# Tuning an antibody against a Chitinophagaceae RNA-binding protein

The antibody in this study covers a compact surface on an RNA-binding protein from Chitinophagaceae: the end of a helix and the strands and loops beside it, where aromatic side chains sit among polar and charged ones. All structures and binding changes here are computed predictions, not measurements.

Target sequence: MNIKVSNLNRLTTVQHLLNLFVPFGVVQSVKIVKKDITGRSQGTGYVKMDRFSGNSAINGLNYFRFMNFYIEVSEAPM

Starting antibody Fv: VH: QVQLVQSGAEVRKPGASVKVSCKASGDTFTDYDISWVRQAPGQGLEWMGSIYPAASNTAYAQKFQGRVTITADESTSTAYMELSSLRSEDTAIYYCARRPFDSHALDSWGKGTLVTVSS VL: DIQMTQSPSTLSASIGDRVTITCRASEGNPYHLAWYQQKPGKAPKLLIYKGNTLQSGAPSRFSGSGSGTDFTLTISSLQPDDFATYYCQQDYKMPETFGGGTKLEIK

A model of the two together, with the target as the first chain:
């Protein structure tokens, strides 16, 4: 399962995102997409997990306050 | 220590708008978010929303979505909350409060701004 | 939304008593729970954050405990300055929510 994380603080690193997801299960991969210069406030990341752990993470982390931002966590298309 | 100085009391009629200011002094504005919390007479505390000024990142309680706008001006270290389409149940004290970066508590509060909505 | 249920809503106690106020979260395991004290006509004041960490300048007779969904604020020996209303708050998920409050009164 691929998981999209939106509204990340720009200070969020791959390690921060990994540490956030590890309590929910084995993290297969973590990626942070660099935002272009047209947007000021939003960072995007992707996390791969098995479907059970991924669903648990989405339920636990959607609207979670992370580094002063309320993140959005959902299953990514594709 | 940061002090949060709020604008004075306001009286409005139903259907009007109100804008309350919250000036941070004593520190930089860049390492805090500012939350707005209201308290109706004899009632508890209700979170309305917040802004992280350095990134202009806002969050709003769904109850107020579409009626509240929270903004900040870094050059004056001032946050603003504007509430539109006022009703009598919006009569309350409106507090601003700060939360330091990567913190989990509102550690400084303004003294509150009374907004009275009466016909 | 995470509902924060405080009990009791009103508590009558005498100076010197040990008092306990409870807060229950409706979901999850919010580890970011704060306790605030509010006196009439004043803004709330932070007492406890992260569930159990005493704010600088708060009296040591205040303590917080709990985990999961159940949290407590304890005053070990009640003083005259402690008669106020107490609120718990979660900032774990949006929207942030407060408990309904506990008014602590002189018996």
């Amino acid at each position: 399962m691929n998981i999209k994380v939106s509204n990340l603080n720009r200070l969020t690193t791959v390690q921060h995102l990994l540490n956030l997801f590890v309590p929910f299960g084995v993290v297969q991969s973590v990626k942070i997409v660099k935002k272009d210069i047209t947007g000021r406030s939003q960072g995007t990341g992707y996390v791969k997990m098995d479907r059970f752990s991924g669903n648990s993470a989405i339920n636990g982390l959607n609207y979670f306050r992370f580094m002063n931002f309320y993140i959005e966590v959902s299953e990514a298309p594709m | 220590q940061v002090q949060l100085v709020q604008s004075g009391a306001e009286v409005r009629k139903p259907g009007a708008s109100v804008k309350v200011s919250c000036k941070a002094s004593g520190d930089t504005f860049t390492d805090y978010d500012i939350s707005w919390v209201r308290q109706a007479p004899g009632q508890g505390l209700e979170w309305m929303g917040s802004i992280y000024p350095a990134a202009s990142n806002t969050a709003y309680a769904q109850k107020f979505q579409g009626r509240v706008t929270i903004t900040a001006d870094e050059s004056t270290s001032t946050a603003y909350m504007e509430l539109s389409s006022l009703r009598s149940e919006d009569t309350a004290i409106y507090y601003c409060a700060r939360r330091p970066f990567d913190s989990h508590a509102l550690d400084s509060w303004g003294k509150g701004t009374l907004v009275t909505v009466s016909s | 939304d995470i509902q924060m249920t405080q009990s009791p809503s009103t508590l009558s106690a005498s100076i010197g008593d040990r008092v306990t106020i409870t807060c229950r979260a409706s979901e999850g395991n919010p580890y970011h729970l704060a306790w605030y004290q509010q006196k009439p006509g004043k803004a709330p004041k932070l007492l406890i954050y992260k569930g159990n960490t005493l704010q600088s300048g708060a009296p040591s007779r205040f303590s917080g405990s709990g985990s999961g969904t159940d949290f407590t604020l304890t005053i070990s020996s009640l003083q005259p300055d402690d008669f106020a209303t107490y609120y718990c708050q979660q900032d774990y998920k949006m929207p942030e929510t407060f408990g309904g409050g506990t008014k602590l009164e002189i018996k």

Antibody residues carry the label HC (heavy chain) or LC (light chain), and unlabelled residues belong to the target. Numbering is sequential along each chain. Each candidate is built on, and compared with, the best design so far.

## 1. HC S50T

True or false: HC S50T and the starting design are predicted to bind about equally?

Result: True.

HC Ser50, in CDR-H2, only grazes Tyr70, and the slightly bulkier threonine makes no lasting target contact. LC Lys93 gains a hydrogen bond to the Gly60 backbone without evident benefit. The starting design stays.

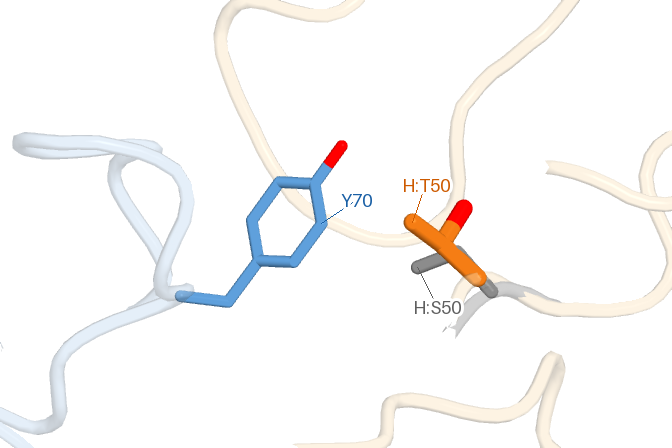
HC S50T near Tyr70, with the old side chain gray, the new one orange and target residues blue, as in all close-ups. Here and below, any dashes link polar atoms that lie close in one sampled model; a bond that most other predictions lack is treated as absent in the text.

## 2. HC D102F

Is HC D102F predicted to bind better, worse or the same?

Result: Worse.

In CDR-H3, HC Asp102 makes a backbone hydrogen bond to Asn68, which phenylalanine merely brushes. HC Asp33 and HC Tyr52 also lose hold of Asn68, and HC Phe101 leaves Met67. The large ring may unsettle the fit around this target loop.

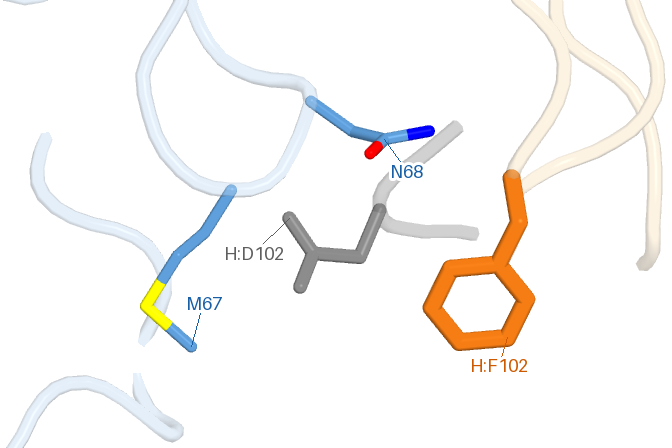
HC D102F beside Met67 and Asn68.

## 3. HC A59S + LC D91S

Does HC A59S + LC D91S compromise predicted recognition of the target?

Result: Yes, severely.

HC Ala59 in CDR-H2 rests against Tyr70, while LC Asp91 in CDR-L3 forms a salt bridge and backbone hydrogen bond with Arg65. The candidate has no reliable modelled pose. Losing the charge is a plausible cause, but the two mutations cannot be separated.

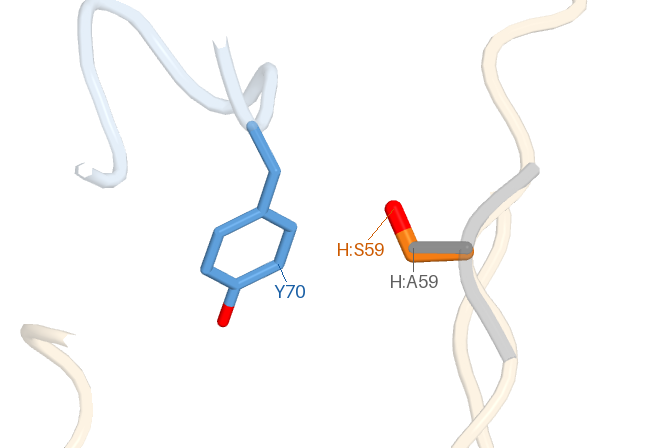
HC A59S near Tyr70, with the variant overlaid on the earlier design's pose.

## 4. HC N57E + LC E96N

Does HC N57E + LC E96N improve predicted binding, or is it a liability?

Result: It's a major liability.

HC Asn57 in CDR-H2 hydrogen-bonds to Asn7 and lies against Phe69. LC Glu96 in CDR-L3 packs against Tyr70 and hydrogen-bonds to it. With one acid added and another removed, no convincing pose emerges, and either change could be responsible.

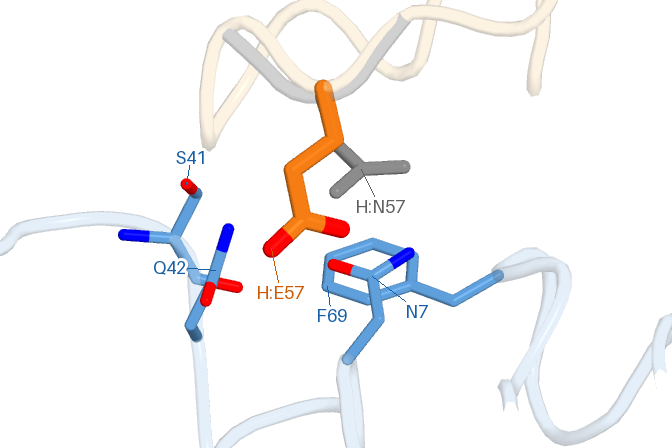
HC N57E with Asn7, Ser41, Gln42 and Phe69, overlaid on the earlier design's pose.

## 5. HC S103D

True or false: HC S103D leaves predicted binding about where it was?

Result: False; the candidate is predicted to bind better and becomes the best design so far.

In CDR-H3, HC Ser103 makes a backbone hydrogen bond to Arg65, whereas the new aspartate has no stable target contact. Its neighbor HC Asp102 takes over, gaining a salt bridge and backbone hydrogen bond with Arg65 and a hydrogen bond to the Met67 backbone. Some contacts with Met67 and Asn68 disappear. The benefit seems indirect, coming from a loop that now presents an acid to Arg65.

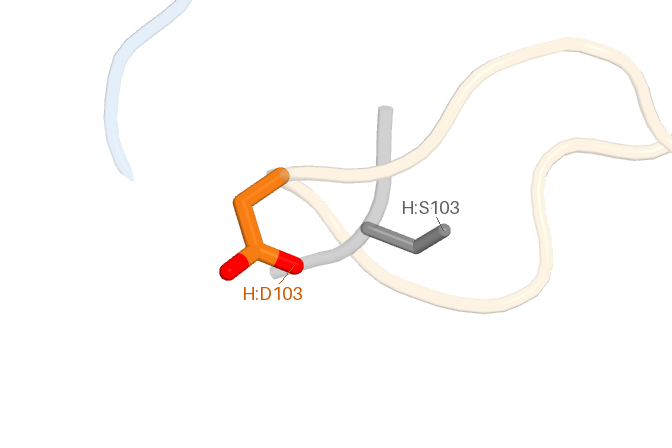
HC S103D, with no target residue close enough to be drawn.

## 6. HC R99K

How does HC R99K compare in predicted binding: better, worse or the same?

Result: Worse.

HC Arg99 in CDR-H3 packs against Arg65 despite their shared positive charge. Lysine keeps the like charge but loses the packing, perhaps because it lacks arginine's flat guanidinium group. HC Tyr52, HC Ala55 and HC Asp102 each lose contacts too.

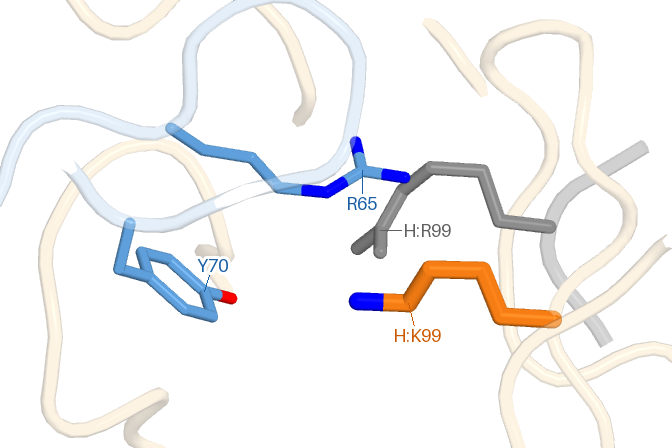
HC R99K beside Arg65 and Tyr70.

## 7. HC S50V + HC D102H

Is recognition expected to suffer with HC S50V + HC D102H?

Result: Yes, it is.

Valine sits more snugly against Tyr70 than serine does. Histidine, however, keeps only the backbone hydrogen bond to Arg65, giving up the aspartate's salt bridge and its hold on Met67 and Asn68. A salt bridge from LC Glu96 to Arg65 also goes. These losses probably outweigh the added packing.

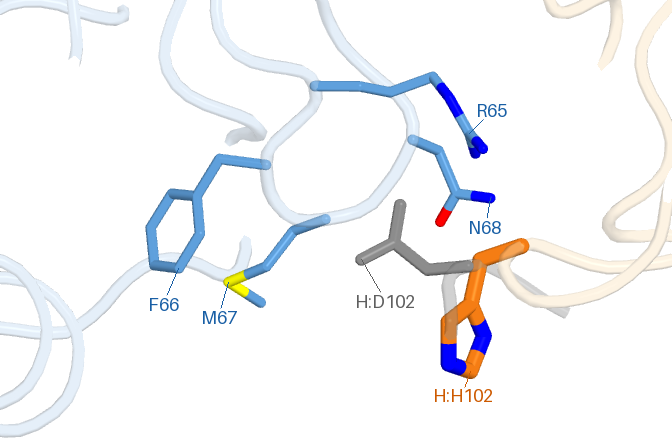
HC D102H with Arg65, Phe66, Met67 and Asn68.

## 8. HC N57D + HC R99K

Is HC N57D + HC R99K a predicted improvement or a liability?

Result: A serious liability.

The original side chains lie against Phe69 and Arg65, respectively, and the candidate cannot be placed with confidence. HC R99K alone costs less, which suggests that an acid beside the nonpolar Phe69 adds to the damage.

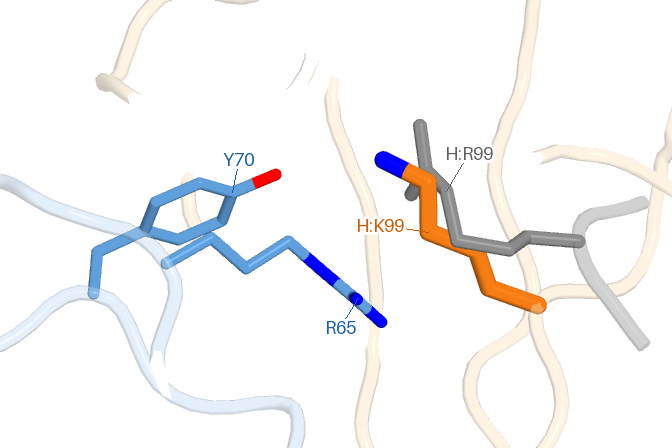
HC R99K with Arg65 and Tyr70.

## 9. HC R99Y + HC D102N

True or false: HC R99Y + HC D102N should bind about as well as the best design so far?

Result: False; it is predicted to bind far worse.

Tyrosine still packs against Arg65, without the like charge. Asparagine cannot form the aspartate's salt bridge and makes only a backbone hydrogen bond to Asn68. HC Asp33 picks up a salt bridge to Arg65, but LC Asp91 and LC Lys93 lose contacts. Neither mutation can be blamed alone.

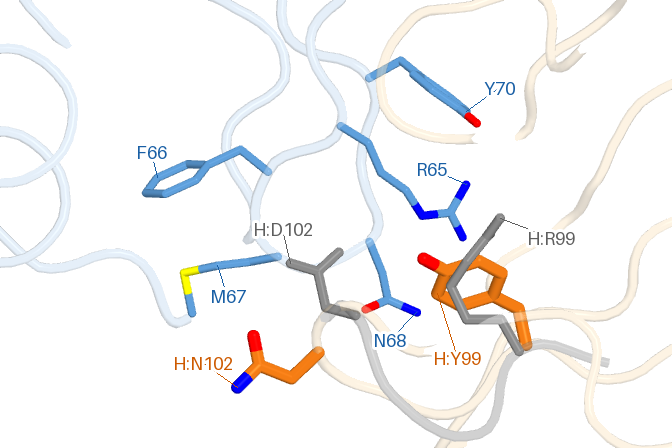
HC D102N + HC R99Y with Arg65, Phe66, Met67, Asn68 and Tyr70.

## 10. HC D102L + LC D91Y

Is predicted binding better, worse or the same with HC D102L + LC D91Y?

Result: Far worse.

Both mutations remove an acid paired with Arg65. Leucine only packs against Met67, and tyrosine skims Arg65 and Tyr70. HC Asp33 again forms a salt bridge to Arg65, apparently too little to replace the original partners.

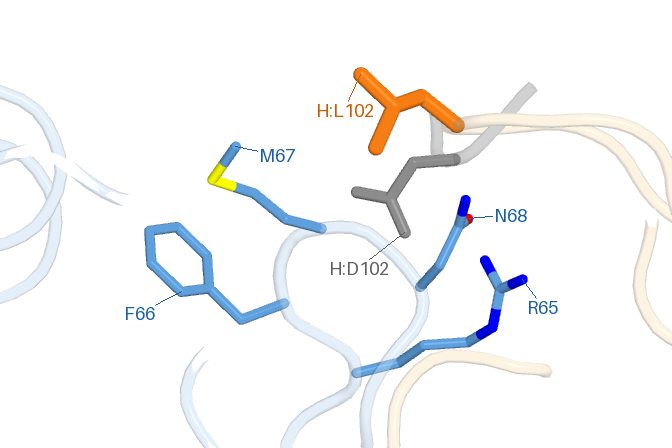
HC D102L with Arg65, Phe66, Met67 and Asn68.

## 11. LC E96T

Does LC E96T compromise modelled recognition?

Result: Yes, recognition is predicted to weaken.

LC Glu96 serves both Arg65, through a salt bridge, and Tyr70, through packing and a hydrogen bond. Short, neutral threonine hardly reaches Tyr70. LC Asp91 takes up a hydrogen bond to Tyr70 and joins LC His32 in packing against Arg65, without making up the difference.

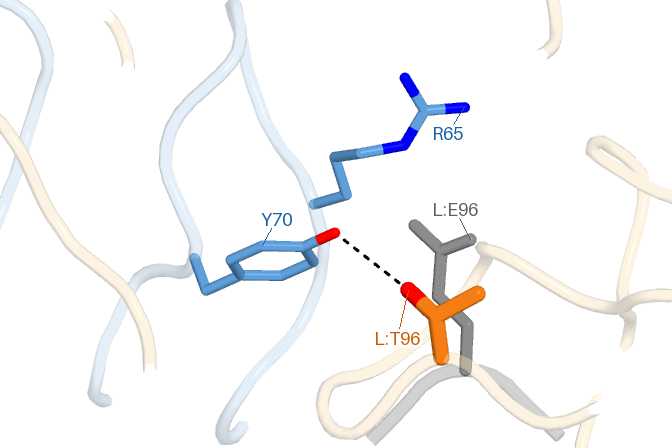
LC E96T near Arg65 and Tyr70.

## 12. LC E96I

Is LC E96I expected to help binding, or is it a liability?

Result: It's a liability.

Isoleucine also forfeits the glutamate's polar contacts and makes only glancing contact with Tyr70. LC Asp91 again hydrogen-bonds to that tyrosine, but HC Trp47 in the framework stops packing against it. A hydrophobic side chain seems no substitute for glutamate's charge and reach.

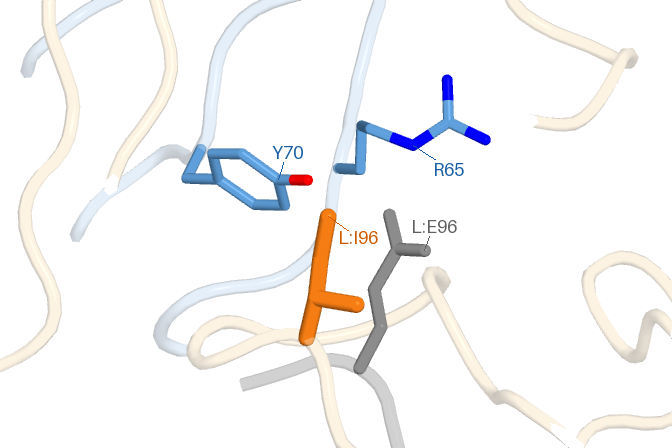
LC E96I near Arg65 and Tyr70.

## 13. HC S50P + HC F101T

True or false: HC S50P + HC F101T roughly matches the best design so far in predicted binding?

Result: True, so it is not carried forward.

Proline adds packing against Tyr70. In CDR-H3, HC Phe101 now only brushes Asn68, and threonine does the same. Both positions look tolerant, although opposing effects could be cancelling.

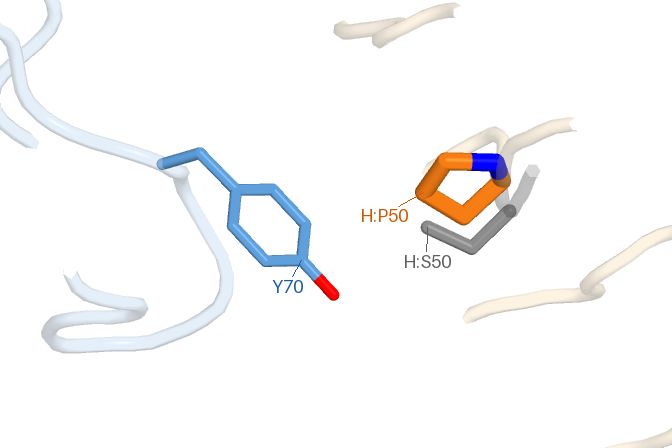
HC S50P beside Tyr70.

## 14. HC F101Y + LC M94R

Does HC F101Y + LC M94R make predicted binding better, worse or the same?

Result: Better; both mutations join the best design so far.

In CDR-L3, LC Met94 packs against Tyr63 and Tyr70 and makes a backbone-to-backbone hydrogen bond with Tyr63. Arginine's long side chain preserves all of this while its charged tip forms a salt bridge with Glu72. LC Lys93 also settles against Phe64. HC Tyr101 loses the phenylalanine's faint contact with Asn68. The arginine is the likelier source of the gain, though it is never tested alone.

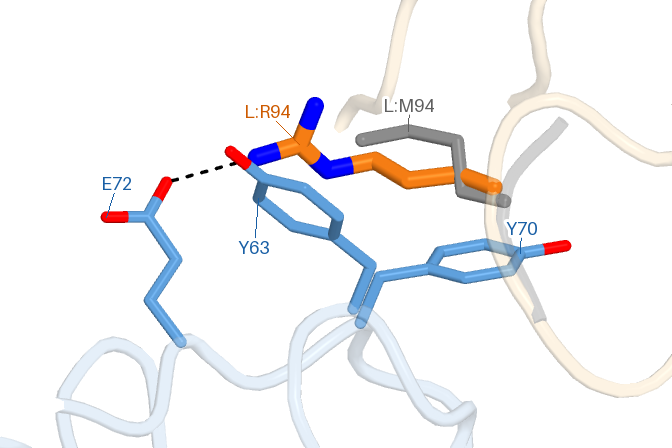
LC M94R with Tyr63, Tyr70 and Glu72.

## 15. LC E96Y

Is LC E96Y predicted to compromise recognition?

Result: Yes, badly.

Tyrosine replaces the glutamate linking Arg65 and Tyr70, and no dependable pose remains. It lacks the charge, as threonine and isoleucine do, and its bulk may also crowd the site.

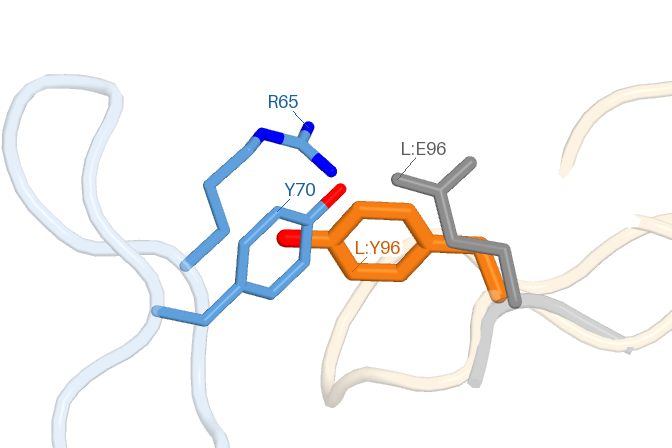
LC E96Y near Arg65 and Tyr70, overlaid on the earlier design's pose.

## 16. HC R99A

Does HC R99A improve computed binding, or is it a liability?

Result: It's a large liability.

Alanine removes the like charge beside Arg65 but scarcely contacts that residue or Asn68. HC Asp102 loses its bonds to Arg65 and its packing against Met67, while HC Asp103 takes over the salt bridge. Together with the lysine result, this suggests that HC Arg99 helps hold CDR-H3 in position.

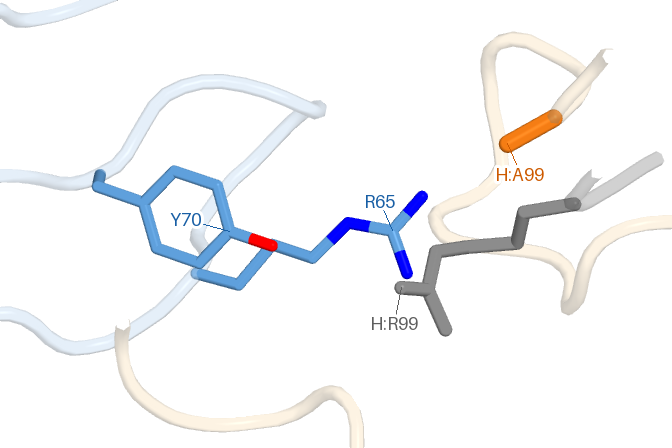
HC R99A near Arg65 and Tyr70.

## 17. HC N57Y + LC N29S

True or false: predicted binding stays about equal with HC N57Y + LC N29S?

Result: False; it is predicted to be worse.

Tyrosine keeps the asparagine's packing against Phe69, adds packing against Tyr70, and hydrogen-bonds to Asn7 and the Tyr70 backbone. In CDR-L1, serine drops a marginal contact with Gly60. Elsewhere, LC Lys93 and LC Glu96 stop packing against Phe64 and Tyr70, respectively. These mixed changes do not clearly explain the decline.

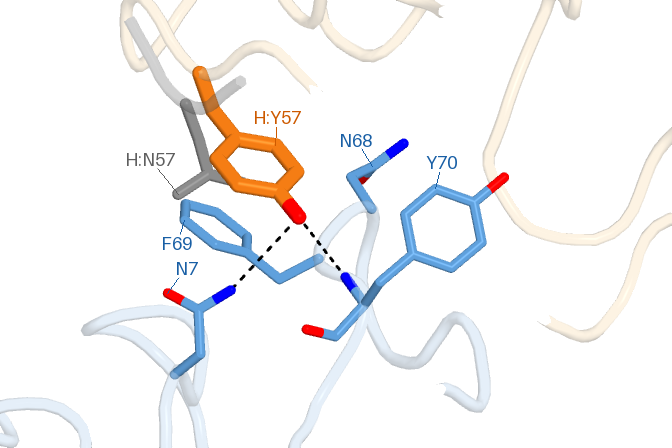
HC N57Y with Asn7, Asn68, Phe69 and Tyr70.

## 18. LC P30R

Is LC P30R expected to bind better, worse or the same?

Result: About the same, so it is not kept.

LC Pro30 in CDR-L1 lightly touches Gly60 and Phe64, and arginine only grazes Phe64. The position appears too peripheral for this change to matter.

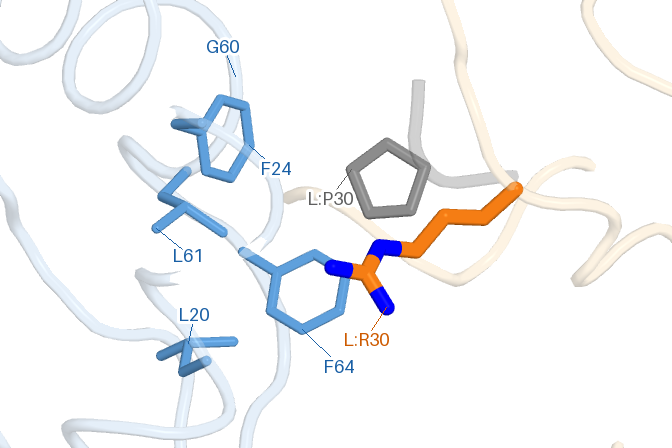
LC P30R with Leu20, Phe24, Gly60, Leu61 and Phe64.

## What this target wants

The best design overall is candidate 14, carrying HC F101Y + HC S103D + LC M94R. It is predicted to bind far better than the starting antibody, with moderate confidence in the modelled interface.

Final Fv: VH: QVQLVQSGAEVRKPGASVKVSCKASGDTFTDYDISWVRQAPGQGLEWMGSIYPAASNTAYAQKFQGRVTITADESTSTAYMELSSLRSEDTAIYYCARRPYDDHALDSWGKGTLVTVSS VL: DIQMTQSPSTLSASIGDRVTITCRASEGNPYHLAWYQQKPGKAPKLLIYKGNTLQSGAPSRFSGSGSGTDFTLTISSLQPDDFATYYCQQDYKRPETFGGGTKLEIK

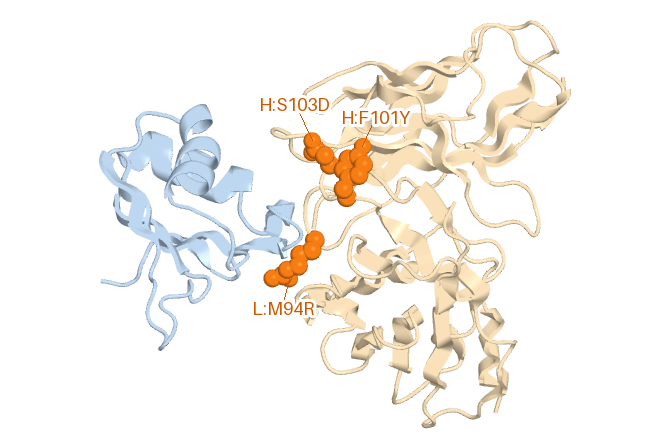
The final complex, with the target pale blue, the antibody pale orange and the side chains that differ from the start as orange spheres.

The predictions favor acids around Arg65. HC Asp102 and LC Glu96 form salt bridges with it, LC Asp91 adds a backbone hydrogen bond, and HC Asp103 seems to help indirectly. They also favor keeping HC Arg99 packed beside it, despite the like charge.

Along the aromatic strand, LC Tyr92 and LC Lys93 cover Phe64, and LC position 94 appears best served by a long, positive side chain that lies against Tyr63 and Tyr70 and reaches Glu72. HC Trp47 and HC Ala59 pack against Tyr70, while HC Tyr52, HC Ala55 and HC Asn57 cover Phe69. HC positions 50 and 101 and LC position 30 look more forgiving.

The predictions argue against replacing HC Arg99 or putting neutral residues, especially bulky ones, at HC 102 or LC 96. On evidence from paired mutations only, they also disfavor removing LC Asp91 or placing an acid at HC 57.